Reading a nanobody interface on a response regulator receiver protein

The starting design is a nanobody (VHH) of 118 residues, modelled against a putative response regulator receiver protein from Sphingomonadaceae. It sits across two helical stretches and a nearby loop. All structures and outcomes here are computed, and none is confirmed by experiment.

Target sequence: MAINKNESAVRRALLVEDDEGVRRSLQLLLHWRGYDVRSYAGAASALTSGDVESADLLIADFNLPDGTGLDVLRSLRNRGWRGRSILITGFHTPAIEADARAQGFDSVLEKPLRQQTLLAAL

Starting binder: EVQLVESGGGLVQPGGSLRLSCTASGMTSTRYTMGWYRQAPGNQRELAATITNKGRPTYADSVKGRFTISRDKNTVYLQMNSLKPEDTAVYYCHLFTFDSVTGSDSYWGQGTQVTVSS

The predicted pose of the binder on its target:
């Protein structure tokens, strides 16, 4: 059936955030933007998921209970993942932004997130 | 090589309790997260609970309030109370660590069956 030749057009987002309120708010926003959202409270559960490598977008909190968002991106890159990446942090300093950018994050956003700021980074 | 030795599964009536344990050996670091995943027939393996090296637990919504994860150095325990038929699954001990070269490593136990049935 010819209608399936674009079967991977659905965009998938991996969301790694331990704060339940922030996680749910971001999940809803990304869903409205057309993402299939897979969310996790920590780095271990995110990186242990069976379909993490197929995500088109990573949104990760800098501080996670079992590591950092930098650890998550490094692990994904080591597996050959080349999607877009956004770090979110409550400690937004020039040093943190420089480090995150140097390690391959496309954007660094400060919590609490404004909706339009996140949308512009997508 | 990291090895995980699990115990504590079995058959229990609904409303009952079981306690799983898992002892890890062969780690080269103290920075690792341990936890329990479970897989029911026909389903994907799913997270039940994790606990960090500093003792911070996380739980799946489906077990929150009924399961308690705890840790004593390299041994992790899962206390499962108020068990339901939906909790029937093979429970796998999991160890996750970050590695500065490979990024991260996962290690799995062989699994222990938990069956909740009247």
């Amino acid at each position: 059936m010819a209608i399936n030749k674009n079967e991977s057009a659905v965009r998938r987002a991996l969301l790694v955030e331990d704060d339940e309120g922030v996680r749910r708010s971001l999940q809803l926003l990304l869903h409205w933007r057309g993402y299939d959202v897979r969310s996790y409270a920590g780095a271990a559960s995110a990186l242990t998921s069976g379909d993490v490598e197929s995500a088109d977008l990573l949104i990760a909190d800098f501080n996670l209970p079992d590591g950092t968002g930098l650890d998550v991106l490094r692990s994904l890159r080591n597996r050959g993942w080349r999607g877009r990446s956004i770090l979110i942090t409550g400690f937004h300093t020039p040093a943190i932004e420089a480090d995150a950018r140097a390690q391959g994050f496309d954007s660094v956003l400060e919590k609490p997130l404004r909706q339009q700021t996140l949308l512009a980074a997508l | 090589e990291v090895q995980l030795v699990e115990s504590g599964g079995g058959l229990v009536q609904p409303g009952g309790s079981l306690r799983l344990s898992c002892t890890a050996s062969g780690m080269t670091s103290t920075r690792y997260t341990m936890g329990w995943y479970r897989q029911a027939p026909g389903n994907q393996r799913e997270l039940a609970a994790t606990i960090t090296n500093k003792g911070r637990p996380t739980y799946a919504d489906s077990v929150k309030g009924r399961f308690t994860i705890s840790r004593d150095k390299n041994t992790v325990y899962l206390q499962m109370n108020s068990l339901k038929p939906e909790d029937t699954a093979v429970y796998y001990c999991h160890l996750f660590t970050f590695d500065s070269v490979t990024g991260s490593d996962s290690y799995w136990g062989q699994g222990t069956q938990v069956t909740v049935s009247s």

Numbering is sequential along each chain, with no antibody scheme. In the binder's CDR3, F96 lies against target A44 and L47, and F98 against target A43, L47 and D71. Binder Y37, H94 and W108 surround target T48, while binder residues 101 to 104 hydrogen bond to the helix carrying target S75, N78 and R79. In CDR2, T52 and R56 rest on the target loop around P65, and R56 forms a salt bridge with target D18. In CDR1, R31 pairs with target D71 and T33 touches target A44.

Every substitution is in the binder. Each design is compared with the parent sequence, meaning the best so far.

Q: Is binding gained or reduced with F96L, F98L and S106P?

A: Predicted binding is greatly reduced. The model cannot place this binder reliably, so its new contacts are unknown. Two CDR3 rings that cover target A43, A44 and L47 become smaller leucines, and proline constrains the backbone near target T48. Lost hydrophobic coverage is a plausible cause.

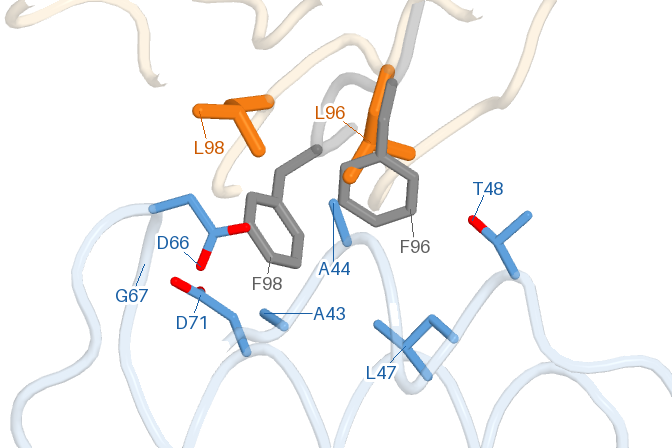
F96L and F98L on the parent's pose near target A43, A44, L47 and D71, with old side chains gray, new ones orange and target residues blue. Dashes in these pictures mark polar contacts in a single prediction; the text follows the consensus of the predictions, so the two can differ.

Q: How do R56P, S100L and G103I affect the bound state?

A: It is predicted to be strongly destabilised, and no dependable pose emerges. Proline cannot keep the CDR2 salt bridge to target D18. In CDR3, leucine adds bulk near target R74, and isoleucine may hinder the backbone hydrogen bond that glycine makes to target S75.

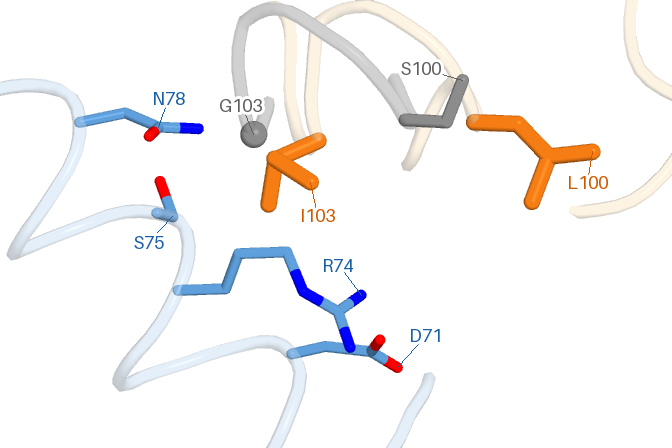
S100L and G103I beside target R74, S75 and N78.

Q: Should the N53Y, R56K and F98V variant bind worse than the parent sequence?

A: Yes, far worse by prediction, with its placement uncertain. In the parent, N53 makes no lasting contact, and lysine would keep the positive charge facing target D18. Valine, however, is probably too short to span target A43, L47 and D71 as F98 does.

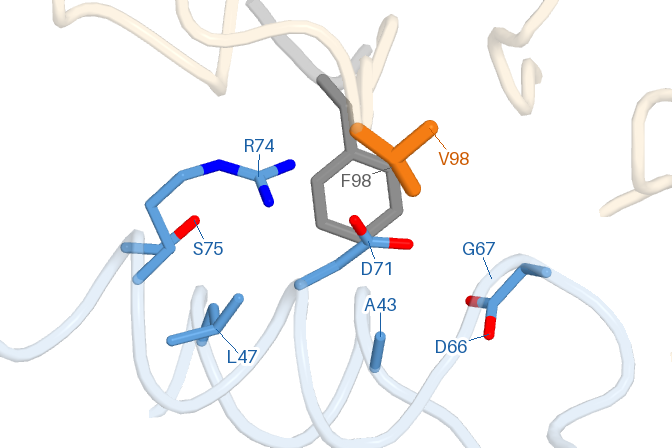
F98V among target A43, L47 and D71.

Q: Following N53Y, R56K and T102S, how does the binder compare with the parent sequence?

A: It is predicted to bind better, and becomes the parent. Y53 gives CDR2 a new contact with target D66, while K56 keeps the bridge to target D18. In CDR3, residues 101 to 103 lose their backbone hydrogen bonds and S104 loses its bond to target R79, but D105 gains one to target S75. No single substitution can be credited, although sharing N53Y and R56K with the previous design makes F98V the likely culprit there.

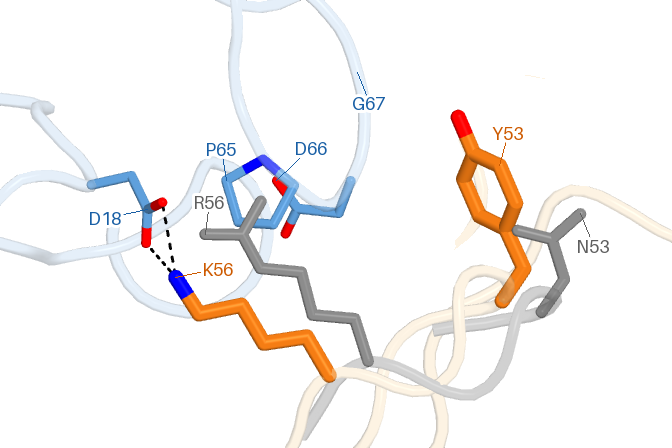
N53Y and R56K near target D18, P65 and D66.

Q: Do T52S, K54Y and F98K raise or lower binding?

A: They lower predicted binding sharply, leaving the pose unresolved. The two CDR2 substitutions alter side chains beside the target's P65 loop. Lysine at 98 might pair with target D71, but it also brings a charge toward the nonpolar target A43 and L47, which may be costly.

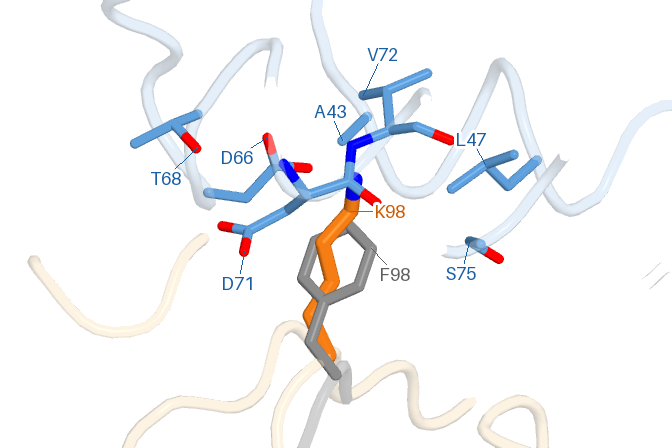
F98K on the parent's pose near target A43, L47 and D71.

Q: What is the impact of Y53F, F98Y and D105E on the bound state?

A: The model predicts severe destabilisation and finds no trustworthy arrangement. Each change looks mild: a hydroxyl leaves the ring touching target D66, another joins the ring at 98, and the acid bonded to target S75 and R79 lengthens. Conservative substitutions can still upset a close fit, though which matters here is unclear.

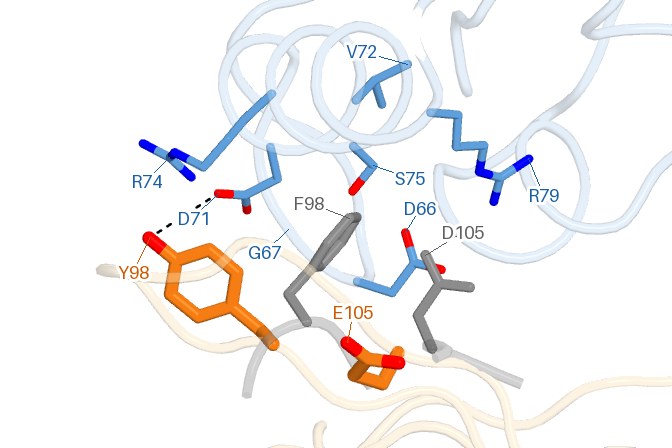
F98Y and D105E near target D71, S75 and R79.

Q: Would you expect Y53M, H94F and F98L to weaken binding?

A: Yes, the prediction is much weaker, and the binder has no reliable position. Rings against target D66 and L47 give way to aliphatic side chains. Phenylalanine at 94 also offers no hydrogen-bonding partner to the hydroxyl of target T48.

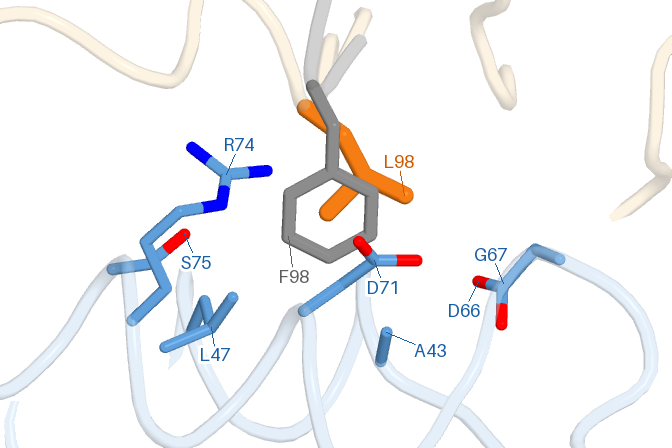
F98L beside target A43, L47 and D71.

Q: With T33A, Y53Q and F96S, how does the binder measure up to its parent?

A: It is predicted to bind far worse, with no settled pose. Binder T33 and F96 both cover target A44, so shrinking them together probably exposes that small nonpolar patch. The ring against target D66 also goes.

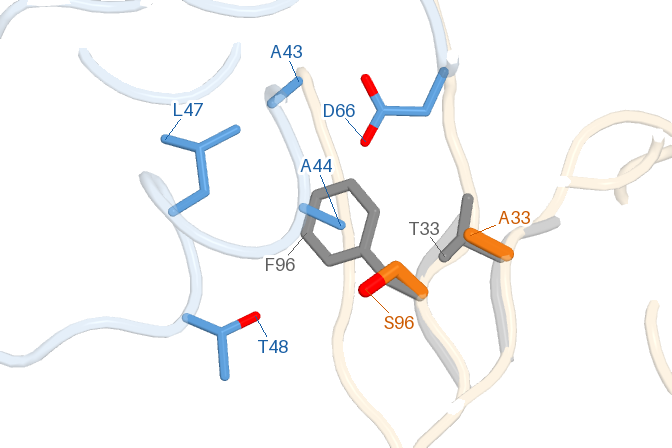
T33A and F96S on the parent's pose near target A44 and L47.

Q: Is binding gained or reduced with K56R, F98L and D105P?

A: It is heavily reduced in the prediction, and the new contacts cannot be read. Arginine at 56 already pairs with target D18 in the starting design. Likelier causes are the missing ring at 98 and the proline, which cannot replace the aspartate's bonds to target S75 and R79.

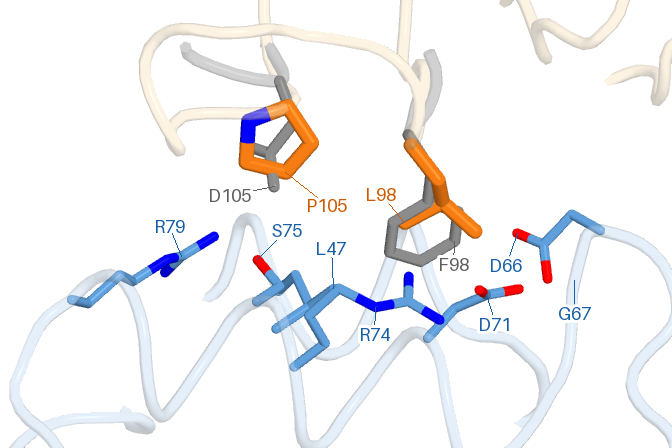
F98L and D105P near target L47, S75 and R79.

Q: How would you characterise the effect of T52S on the bound state?

A: The predicted bound state is stabilised, and T52S is carried forward. Threonine simply rests against target P65 and D66, whereas serine hydrogen bonds to the P65 backbone and still touches D66. Dropping the methyl group may let the hydroxyl approach the loop. Binder R31 also regains its salt bridge with target D71. The earlier loss with T52S therefore points to K54Y, F98K or both.

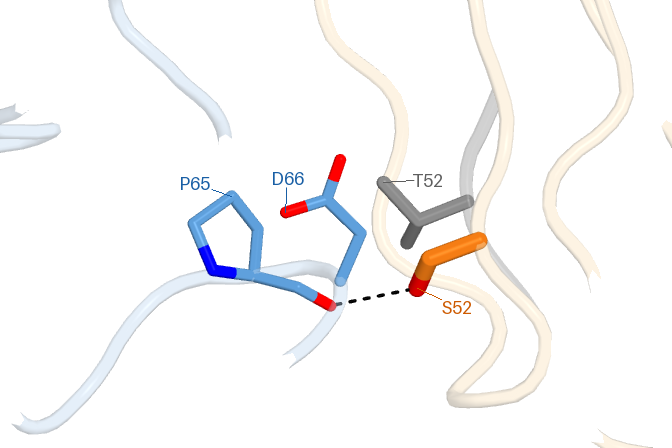
T52S beside target P65 and D66.

Q: Should the R31Y, T58A and F98L variant bind less well than the parent sequence?

A: Yes, far less well by prediction. Y31 gives up the bridge to target D71 and finds no stable partner, while A58 only grazes target A41. L98 keeps target D71 but loses A43 and L47. Binder F96 picks up target A43, apparently without making up the difference.

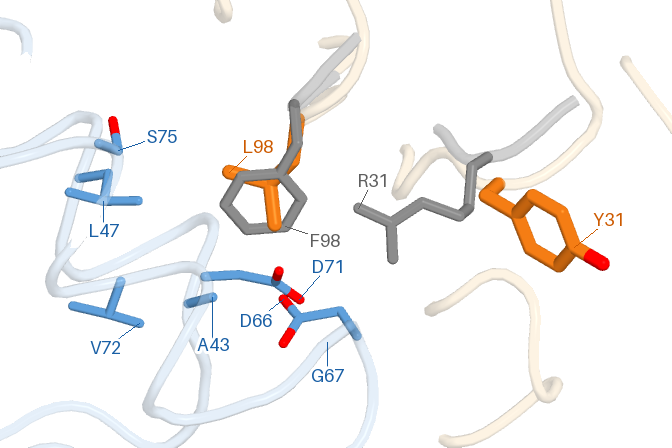
R31Y and F98L near target A43, L47 and D71.

Q: After F96Y, F98R and S106N, where does the binder stand against its parent?

A: Its predicted binding is far poorer, and its orientation is uncertain. A hydroxyl and a charged group arrive where two phenylalanines cover target L47, which probably suits that greasy surface badly. Position 106 has only a glancing contact with target T48 in the parent.

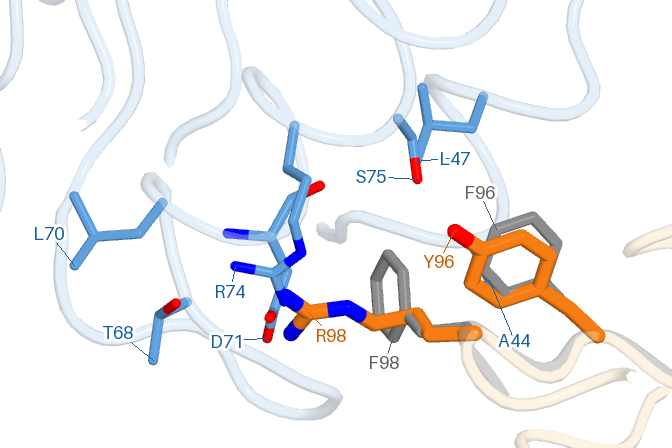
F96Y and F98R on the parent's pose near target A44, L47 and D71.

Q: Do S29F, H94Q and V101D strengthen or weaken binding?

A: They strengthen predicted binding, and all three enter the parent sequence. Where H94 merely touches target T48, the flexible amide of Q94 hydrogen bonds to it. F29 makes no consistent contact, and D101 only brushes target N78. Elsewhere, binder T33 reaches target D66, binder L47 meets target S45 and binder S104 bonds to target S75, while the salt bridges from binder R31 and D105 disappear. Q94 is an appealing explanation, but it is not tested alone.

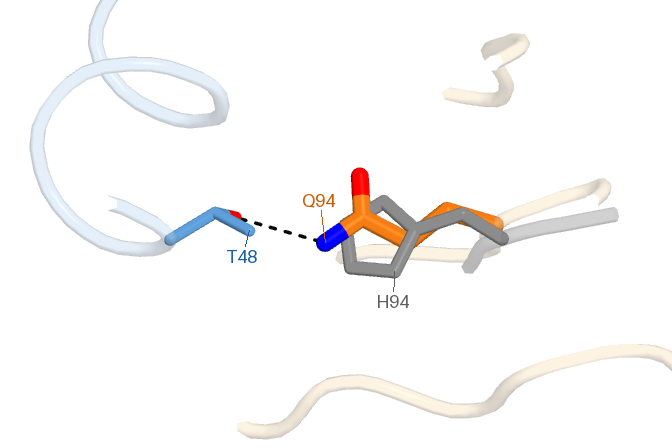
H94Q beside target T48.

Q: What does F98I do to the bound state?

A: It is predicted to destabilise it. Isoleucine keeps target D71 and adds a backbone hydrogen bond to target R74, but loses target A43 and L47. Binder K54 and G103 gain hydrogen bonds, while binder T33 and L47 lose their recent contacts. This lone substitution suggests that hydrophobicity is not enough: the reach of the flat ring seems to matter.

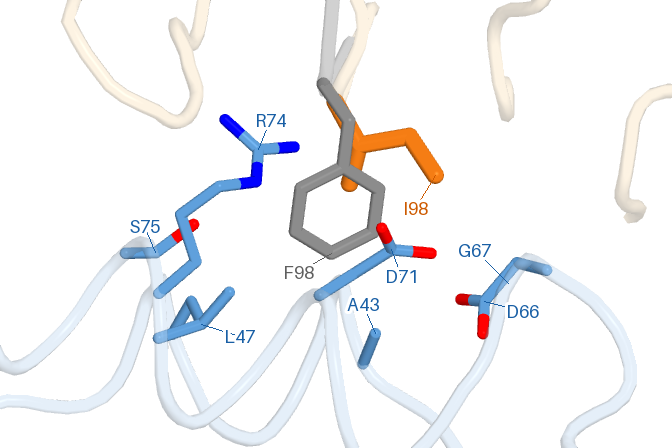
F98I among target A43, L47, D71 and R74.

Q: Would S52K, K54L and S104L be expected to bind worse than the parent sequence?

A: Yes, much worse in the model, which cannot settle on a pose. Both serines hydrogen bond in the parent, S52 to the target P65 backbone and S104 to target S75 and R79. Leucine at 104 cannot do this, and lysine at 52 may crowd the loop, which K54 only skims.

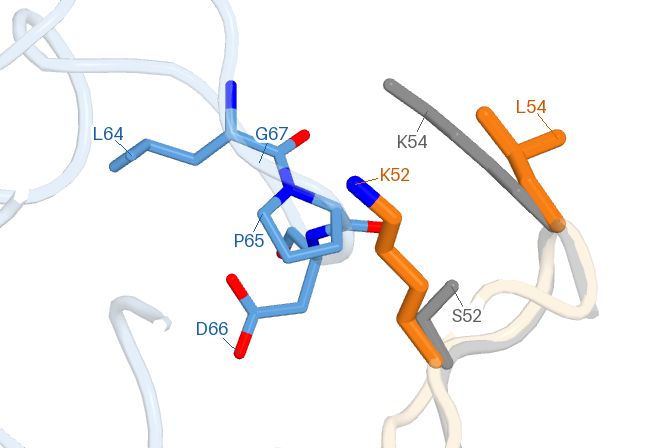
S52K and K54L on the parent's pose beside target L64, P65 and D66.

Q: Following Q94S, D101Y and G103W, how does the binder compare?

A: It is predicted to bind far worse than the parent, with no credible placement. Serine is probably too short to reach target T48. Two large rings also enter a CDR3 stretch that lightly touches target R74, S75 and N78, where they may not fit.

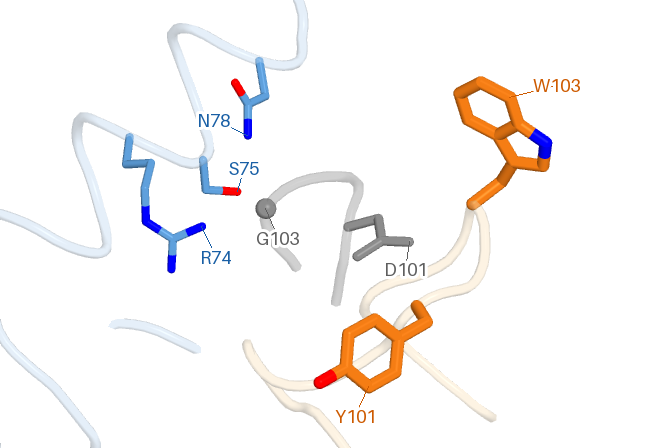
D101Y and G103W on the parent's pose near target R74, S75 and N78.

Q: Is binding gained or reduced with S100R?

A: Neither; predicted binding is about unchanged, and the parent stays. Serine grazes target R74, and arginine grazes R74 and N78, while binder D101 gains a backbone hydrogen bond to target N78. This position probably lies at the rim, where a long side chain has room.

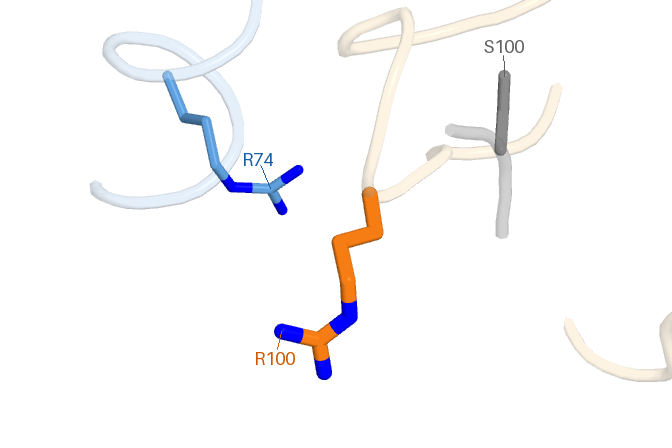
S100R near target R74, with the parent laid onto the new pose.

Q: How do K56L, Q94S and S102K bear on the bound state?

A: It is predicted to be greatly destabilised. L56 rests on target P65 as K56 now does, and K102 only skims target S75 and N78. S94 loses the hydrogen bond to target T48, and binder L47 leaves target S45. Weaker anchoring on that helix is a reasonable but unproven explanation.

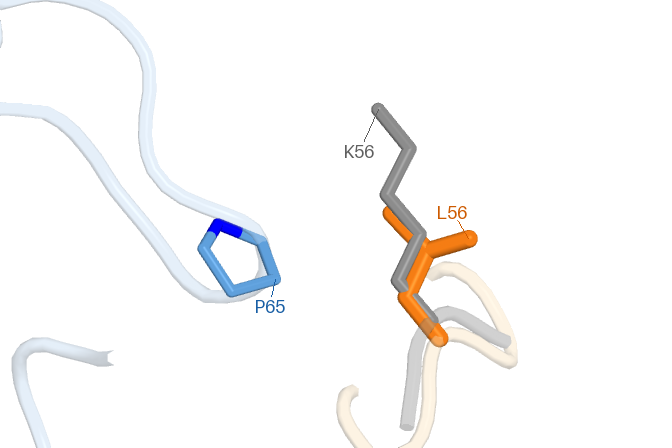
K56L beside target P65.

Q: Should the T33S, F96N and F98L variant bind worse than the parent sequence?

A: Yes, far worse by prediction, and its pose is undetermined. All three side chains shrink over the patch formed by target A43, A44 and L47, and asparagine makes position 96 polar. Much of the hydrophobic cover is probably lost.

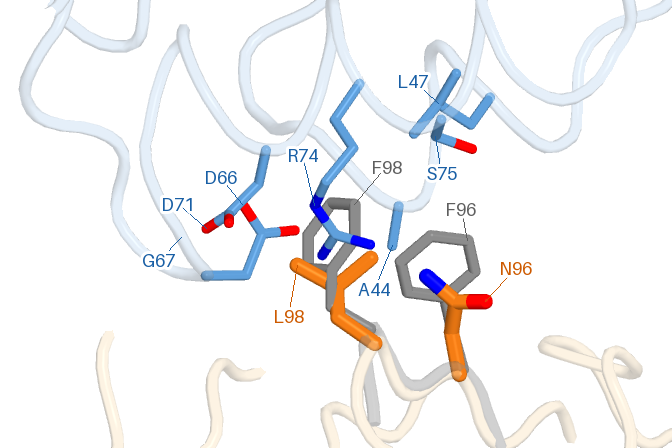
F96N and F98L on the parent's pose near target A44, L47 and D71.

The best design overall carries S29F, T52S, N53Y, R56K, H94Q, V101D and T102S. It is predicted to bind far better than the starting design, with a confidently modelled interface.

Best binder: EVQLVESGGGLVQPGGSLRLSCTASGMTFTRYTMGWYRQAPGNQRELAATISYKGKPTYADSVKGRFTISRDKNTVYLQMNSLKPEDTAVYYCQLFTFDSDSGSDSYWGQGTQVTVSS

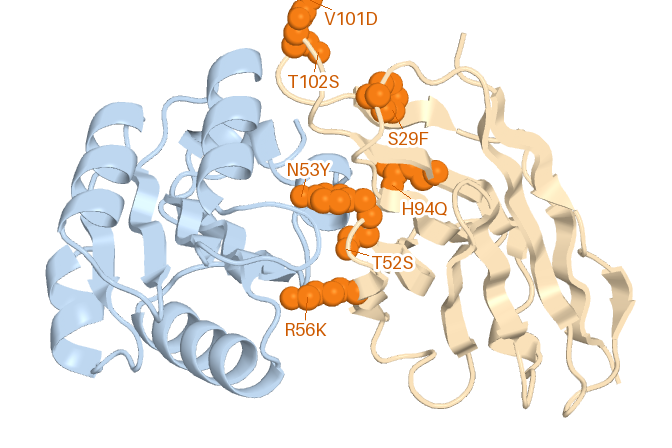
The whole complex, with the target pale blue, the binder pale orange and side chains that differ from the start as orange spheres.

The predictions favor phenylalanines at binder positions 96 and 98, covering target A43, A44 and L47, with T33 alongside. Every design that replaces either ring fares worse, although only F98I is tested alone. Around this core they favor polar side chains of suitable length: serine at 52 for the target P65 backbone and, less certainly, glutamine at 94 for target T48 and serine at 104 for target S75 and R79. In the best design, framework Y37 and W108 flank target T48, binder K56 and T58 rest on target P65, and binder K64 pairs with target E20.

Position 100 tolerates arginine, and predicted binding can improve even as salt bridges come and go. The predictions argue against shrinking or charging the aromatic core. On evidence from combined substitutions only, they also discourage bulk at 52, 103 and 104, serine at 94 and prolines in the contacting loops.